# Tuning a helical minibinder against a PadR family regulator

The starting design is a 68-residue minibinder that lays its third helix along a largely hydrophobic surface of a PadR family transcriptional regulator from Eubacteriales. Nothing here has been measured at the bench: all structures and outcomes are computational predictions.

Target sequence: MAWEDDIEENIKCGLVEFLILALLTIEDMYGYRIKTELAVRTNNAIIVKEGSLYGPLYRMEQRKLISSRKELVGEKRFRNYYHIEPPGKEYLNFSIKKFQLIFGGAMNLIEGCGLSENKPE

Starting design: SLREFFRLFRRAKKGDPKAFQELVEEAKEIAKETGNPALAQLLGQMTAFAFAMLILKEASGEEEDDSD

Structure prediction before any mutation:
């Protein structure tokens, strides 16, 4: 098992909705654009398959955190553009505060217990 | 080391893109050295959070930085 794949998968599974919402604060995007923005803005640290985004997008739309609109491209092709709604912005801001508390607390606990020090031999 | 990862995390969450790149590499090294899935999950979640903070700083910084 490739443990490098595990770290990337944990990023995708844990916070993909949060990352999508953050991107949509910049501008409305369609699915492929969200994929490329994740890669470009992280200098290729986060690379996801476009197909893996549609489940999270659907769930956030059902929860009214985002909305979508179809735009016709050419004669037969449609793109779904996603837009962050006020409830989505509130969820994002609440999530930021919650995560700051959780990660800050975890770091303080680990450092206070000496678990972040260099490995002894 | 976790000490270095936490130092990088504190800088990256303030919107430092260079710190973010180093954070990703440090997380990979720690996961390789320990092989601990729970630790890898925690570091991955912290890395994703730092990315979101980087994005949000970019969005807010574009509104008002004429005074610098």

From helix 3, the binder's Phe49 sits among target Phe18, Ile96, Phe99, Gln100 and Phe103, while its Ile55 and Leu56 rest around target Ala22. Helix 1 covers target Met107, Ile110 and Glu111, and helix 2 reaches target Thr42.

Each candidate carries binder mutations and is compared with the parent sequence, meaning the best design up to that point.

## The rim and the face of helix 3

Leu2Val/Val24Ala scores about level with the starting design, which remains the parent sequence. Valine keeps leucine's contact with target Ser116, and position 24 goes from grazing target Ala45 to grazing Asn43. The binder's Phe51 loses target Leu38, but trimming these peripheral side chains appears to cost little overall.

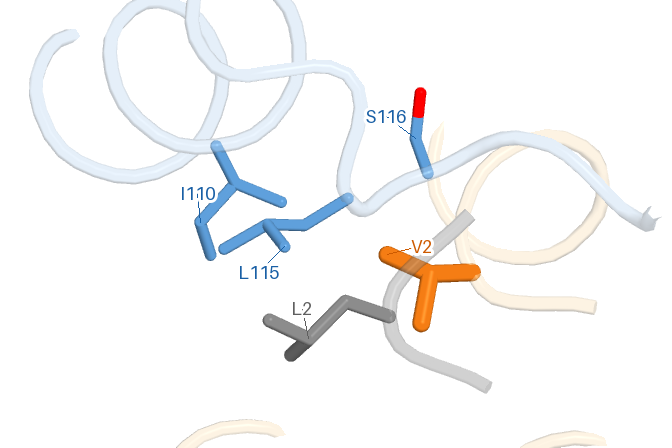
Leu2Val near target Ile110, Leu115 and Ser116, with the old side chain gray, the new one orange and target residues blue. In every panel, a dashed line is a polar contact in that particular model; the text goes by what most predictions agree on, which may be fewer bonds.

Ala48Gly/Leu56Phe comes out behind in the prediction. Ala48 rests on target Leu15 and Leu19, and Leu56 on target Ala22, Thr25, Leu92 and Ile96, but the candidate has no reliable pose to compare. Losing the methyl group or forcing in a rigid ring could each be responsible.

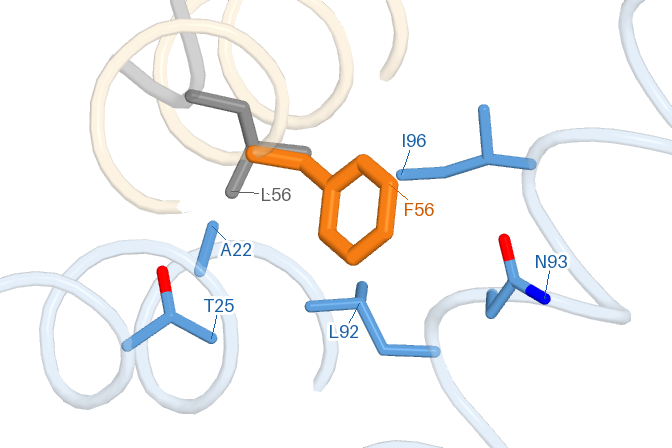
Leu56Phe beside target Ala22, Thr25, Leu92 and Ile96.

Gln21Met/Ala52Gly scores far above the starting design and becomes the parent sequence. Position 21 only brushes the target, at Asn43 before and Arg41 after. Ala52 presses on target Phe18, whereas Gly52 lies lightly against Phe18, Leu19 and Ala22. Glycine usually destabilizes a helix, but here it may let the backbone settle closer, although a contribution from Met21 cannot be excluded.

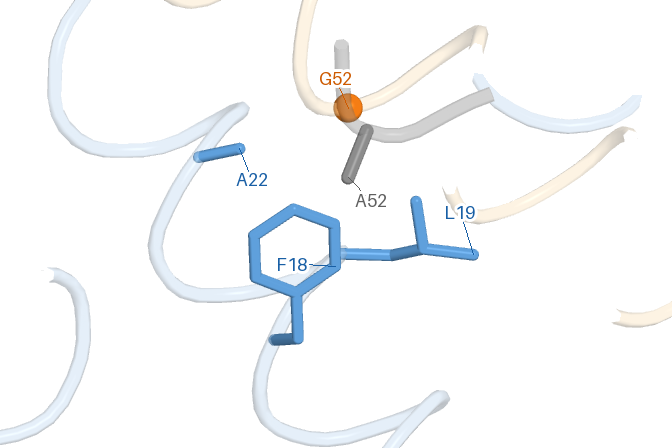
Ala52Gly facing target Phe18, Leu19 and Ala22.

## Helix 1 and helix 3 together

With Phe6Ile/Leu56Trp, the prediction falls behind the parent sequence. Ile6 keeps phenylalanine's partners, target Met107, Ile110 and Glu111. Trp56 holds target Leu92 and Ile96 but gives up Ala22 and Thr25, and the binder's Met46 loses target Met107. The indole may be too broad for the space leucine fills.

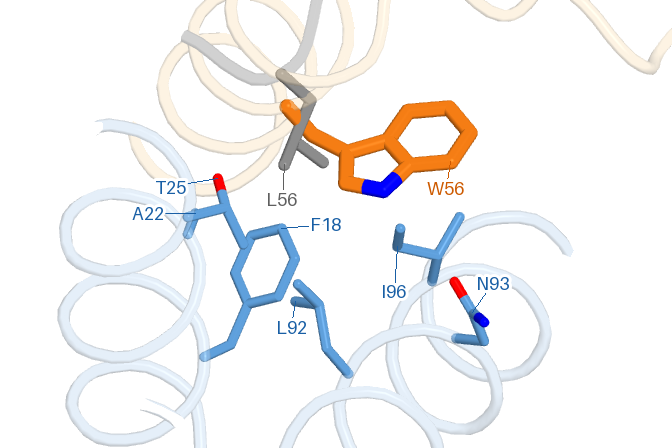
Leu56Trp with target Ala22, Thr25, Leu92 and Ile96.

Phe6Arg/Phe51Tyr also scores below. Arg6 forms a salt bridge with target Glu111 but leaves Ile110, while the binder's Arg10 loses its own bridge to Glu111 and its contact with target Met107. The charge pair has simply moved. Tyr51 keeps target Arg41 and Thr42 but drops Leu38 and Ile46, so both mutations surrender hydrophobic contact.

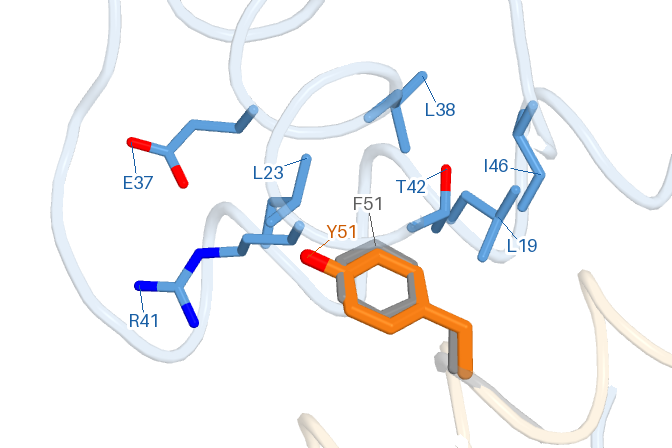
Phe51Tyr near target Leu38, Arg41, Thr42 and Ile46.

Gln45Arg/Gly52Tyr lands far behind, with no dependable pose. Gln45 normally lies on target Leu15 and Phe103, an awkward setting for a charge. Tyrosine also puts a large ring where glycine already reaches the target, so crowding is a plausible cause.

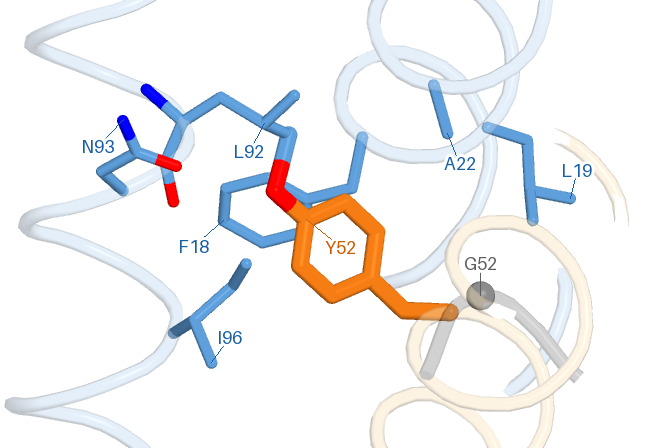
Gly52Tyr opposite target Phe18, Leu19 and Ala22.

For Phe6Leu/Phe49Leu, the prediction is far below the parent sequence, and the binder cannot be placed with confidence. Phe6 covers the patch around target Met107, and Phe49 nestles among target Phe18, Phe99, Gln100 and Phe103. Leucine preserves hydrophobicity but lacks the flat aromatic face that probably suits the latter site.

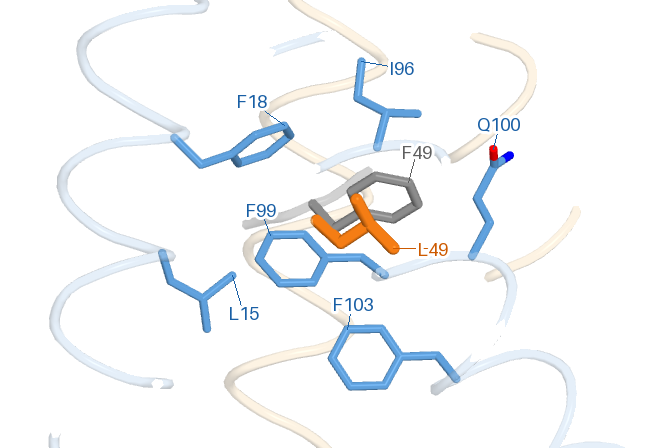
Phe49Leu among target Phe18, Phe99, Gln100 and Phe103.

Leu2Ile/Leu56Val makes no clear difference, and the parent sequence stays. Leu2 skims target Ile110 and Leu115, while Ile2 settles on Ser116. Val56 lets go of target Thr25 but retains Ala22, Leu92 and Ile96, suggesting that a smaller aliphatic side chain can cover the essentials here.

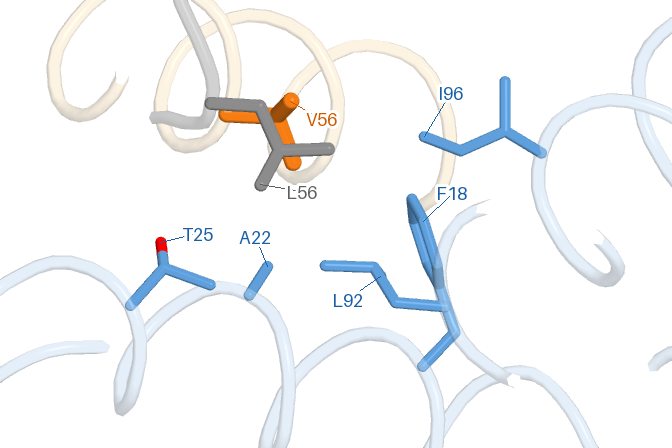
Leu56Val beside target Ala22, Thr25, Leu92 and Ile96.

Arg10Lys/Gly52Lys comes out far behind and yields no trustworthy pose. Lysine at 10 could in principle keep arginine's salt bridge to target Glu111. At 52 it brings length and charge to the hydrophobic surface of target Phe18, Leu19 and Ala22, making it the likelier culprit.

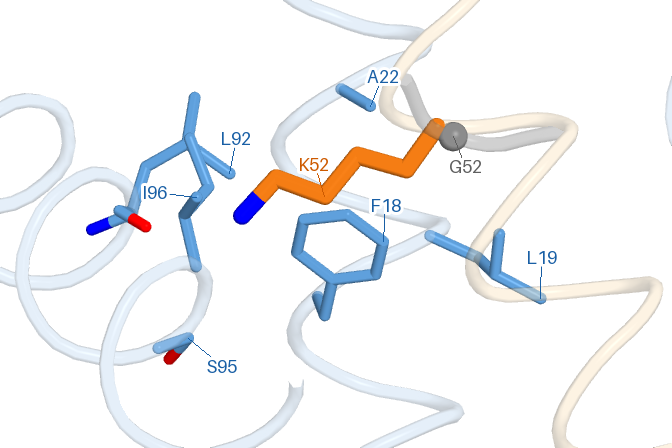
Gly52Lys, laid onto the earlier design's pose, near target Phe18, Leu19 and Ala22.

Arg3Ile/Leu42Ala scores far below the parent sequence. Position 3 exchanges a faint touch on target Leu115 for contact with Ser116. Ala42 no longer reaches target Phe103, and the binder's Phe6 loses target Glu111. Uncovering part of Phe103 may be the larger cost, though neither mutation is tried alone.

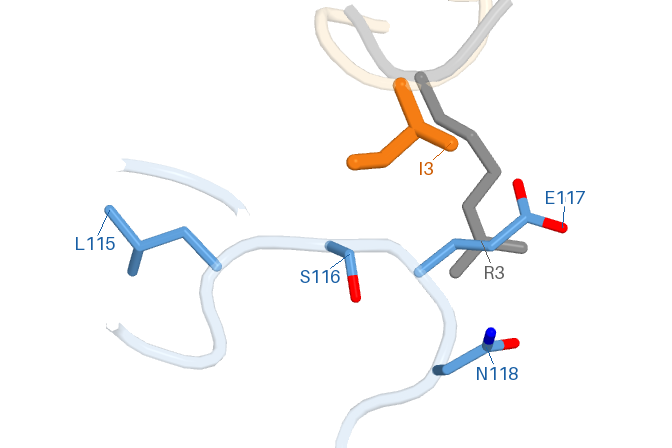
Arg3Ile next to target Leu115, Ser116, Glu117 and Asn118.

The prediction puts Arg10Tyr/Ile55Tyr far behind as well, without a credible pose. Tyr10 cannot make arginine's salt bridge with target Glu111. Tyr55 introduces a long ring where compact isoleucine fits against target Ala22, Leu23 and Ile26, so both charge pairing and shape may suffer.

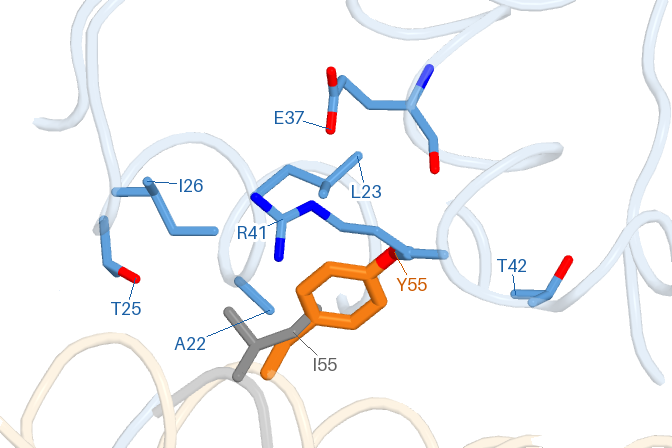
Ile55Tyr near target Ala22, Leu23 and Ile26.

## Around target Phe103

Gln41Tyr/Leu42Val scores below the parent sequence. Gln41 grazes target Glu8 and Lys12, and Leu42 leans on target Phe103, but neither replacement holds a lasting contact. Valine, like alanine before it, seems too short to reach that ring, and it is also a poorer helix former than leucine.

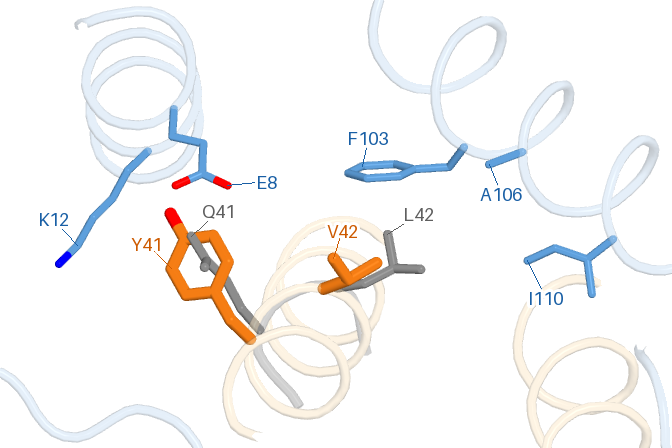
Gln41Tyr/Leu42Val with target Glu8, Lys12 and Phe103.

Phe6Leu/Met46Gly falls far behind in the prediction. Leu6 keeps target Met107 and Glu111 but loses Ile110. Where Met46 spans target Phe103 and Met107, glycine only brushes Phe103. The binder's Phe9 also loses target Phe103, and its Arg10 loses target Met107. Binder Phe5 and Leu42 move onto that methionine and binder Gln41 gains target Asn10, apparently without making up for the missing bulk.

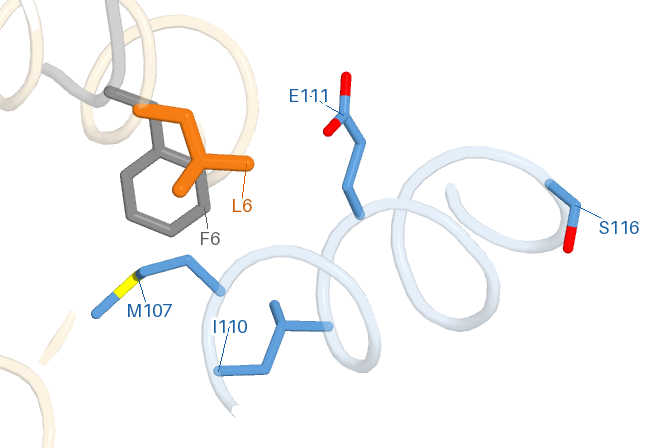
Phe6Leu near target Met107, Ile110 and Glu111.

## Helices 2 and 3, from target Thr42 to Phe103

Phe20Trp/Leu56Met comes out behind. Trp20 keeps target Thr42 and adds Ala45, while Met56 keeps target Ala22, Leu92 and Ile96 but loses Thr25. The binder's Phe51 also slips off target Leu38. Valine at 56 lost Thr25 with no overall penalty, so that contact alone does not explain the result.

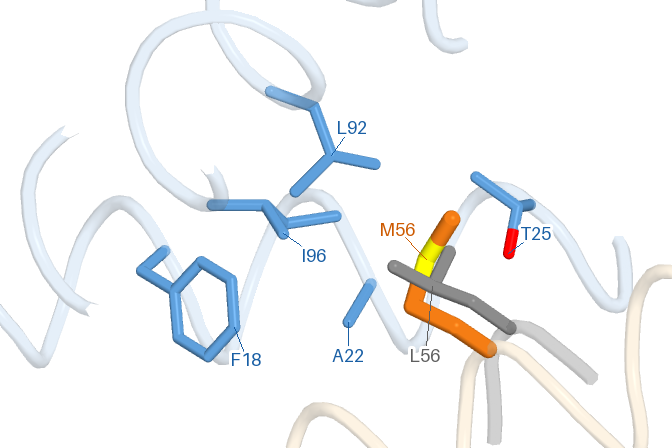
Leu56Met beside target Ala22, Thr25, Leu92 and Ile96.

Val24Ile/Phe51Leu scores above the parent sequence and takes its place, carrying Met21 and Gly52 along. Ile24 adds target Thr42 to valine's contact with Ala45. Phe51 touches target Leu38, Arg41, Thr42 and Ile46, whereas Leu51 sits on Leu19 and Thr42, and the binder's Ile55 now reaches target Arg41. The two mutations may be complementary, one side chain growing as the other shrinks around the same threonine.

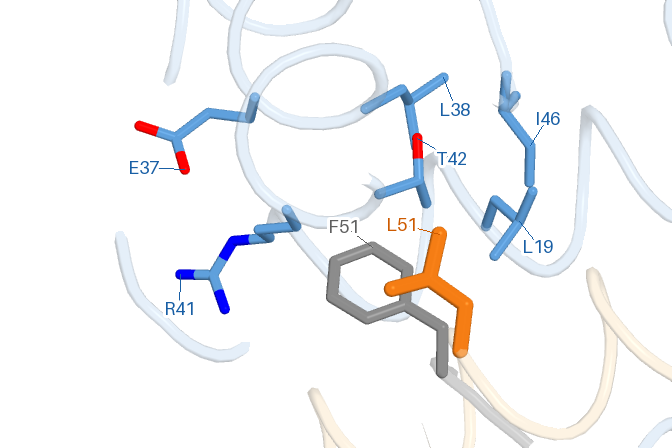
Phe51Leu among target Leu19, Leu38, Arg41, Thr42 and Ile46.

Against this new parent sequence, Phe49Tyr/Leu51Tyr scores far below. Tyr49 keeps its aromatic neighbors, loses target Gln100 and hydrogen bonds to the backbone of target Ile96. Tyr51 adds target Leu38, Arg41 and a hydrogen bond to the backbone of Glu37. Binder Gln45 gains target Ile11, while binder Ile55 loses target Arg41. The extra contacts do not explain the drop, but burying a hydroxyl means stripping away its water, which a new hydrogen bond may not repay.

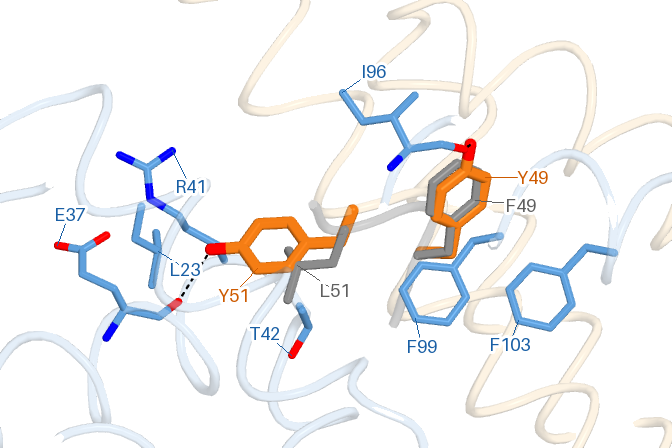
Phe49Tyr/Leu51Tyr with target Glu37, Arg41, Thr42, Ile96, Phe99 and Phe103.

Phe20Ser/Gly44Ser ends up far behind in the prediction. Ser20 still touches target Thr42 and hydrogen bonds to its backbone, and Ser44 hydrogen bonds to target Asn10, where glycine only skimmed Trp3. The pose shifts, however, bringing helix 2 onto target Ile7 and Glu8. Binder Phe9, Ile24 and Leu51 lose target Phe103, Thr42 and Leu19, respectively, so the polar gains seem to come at the expense of packing.

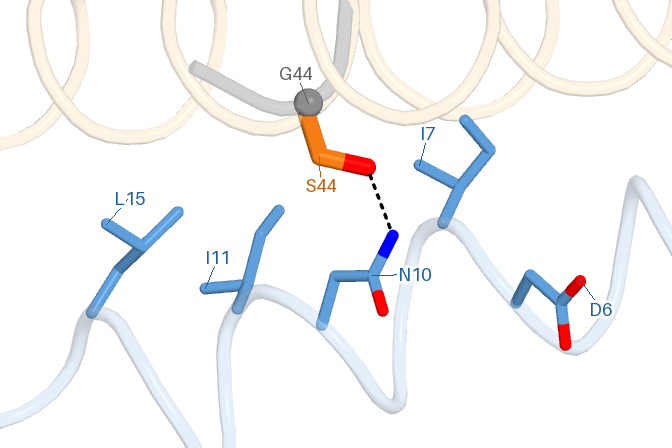
Gly44Ser near target Asp6, Ile7 and Asn10, with the old binder laid onto the new pose.

Phe49Tyr/Ala59Leu scores far below the parent sequence, and its pose is too uncertain to interpret. Ala59 lies against target Thr25 and Ile26, where leucine may not fit. Both candidates with Tyr49 fare poorly, which hints that its aromatic site is ill suited to a hydroxyl.

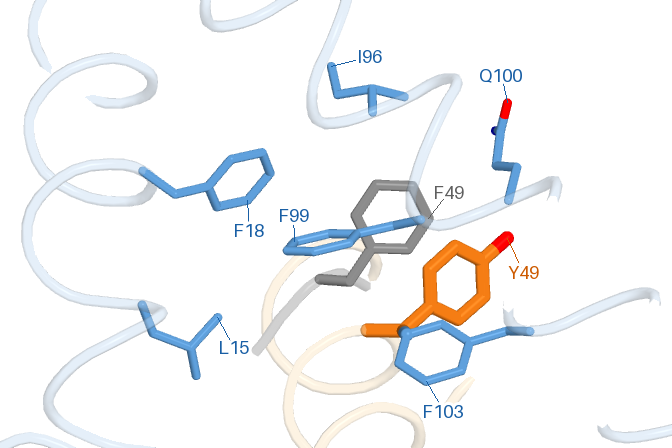
Phe49Tyr among target Phe18, Ile96, Phe99 and Phe103.

Gln45Pro/Leu51Val comes out far behind. Pro45 still touches target Leu15 and Phe103, and Val51 still touches target Leu19 and Thr42, so the contacts offer no explanation. Proline removes a backbone hydrogen bond donor within helix 3, and the resulting strain is a reasonable suspect.

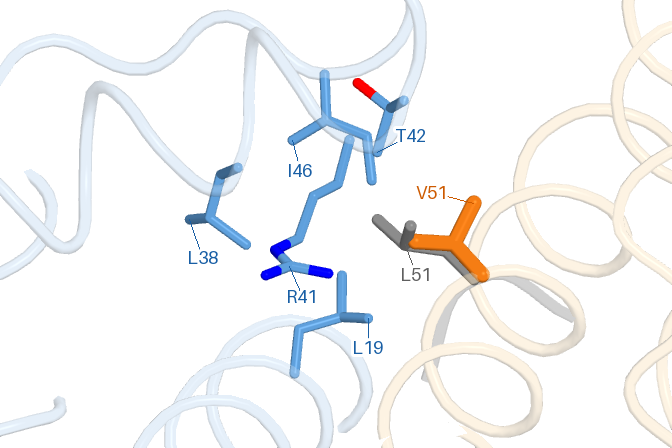
Leu51Val near target Leu19 and Thr42.

## What the target wants from a binder

The best design carries Gln21Met/Val24Ile/Phe51Leu/Ala52Gly. It scores far above the starting design, with a confidently predicted interface.

Final sequence: SLREFFRLFRRAKKGDPKAFMELIEEAKEIAKETGNPALAQLLGQMTAFALGMLILKEASGEEEDDSD

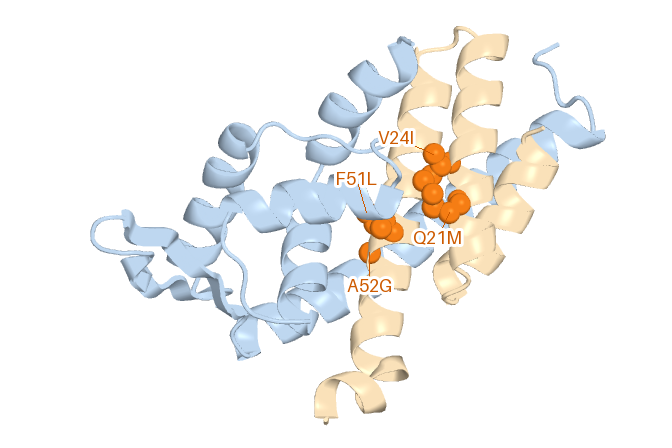
The final complex, with the target pale blue, the binder pale orange and side chains that differ from the start shown as orange spheres.

Because the mutations come in pairs, the preferences at single positions are inferences. The predictions favor a closely fitted, mostly hydrophobic helix 3. Binder Phe49 occupies the site formed by target Phe18, Phe99 and Phe103, with binder Leu42, Gln45 and Met46 providing further cover for Phe103. Opposite target Phe18, Leu19 and Ala22, position 52 does best as glycine. Around target Ala22, Thr25 and Ile26, the favored binder side chains are aliphatic and modest in size: isoleucine at 55, leucine or valine at 56, and alanine at 59.

At the flanks, the predictions favor binder Phe20, Ile24 and Leu51 around target Thr42, and binder Phe6 and Phe9 over target Met107. The best design also keeps salt bridges from its Arg10 to target Glu111 and from its Glu58 to target Arg41. Binder position 2 appears tolerant among aliphatic residues.

The predictions argue against bulk or charge at binder position 52, rings at 55 and 56, tyrosine at 49 or 51, shorter side chains at 42 and 46, and proline within helix 3. On this surface, added hydrogen bonds look like a poor substitute for well-fitted hydrophobic packing.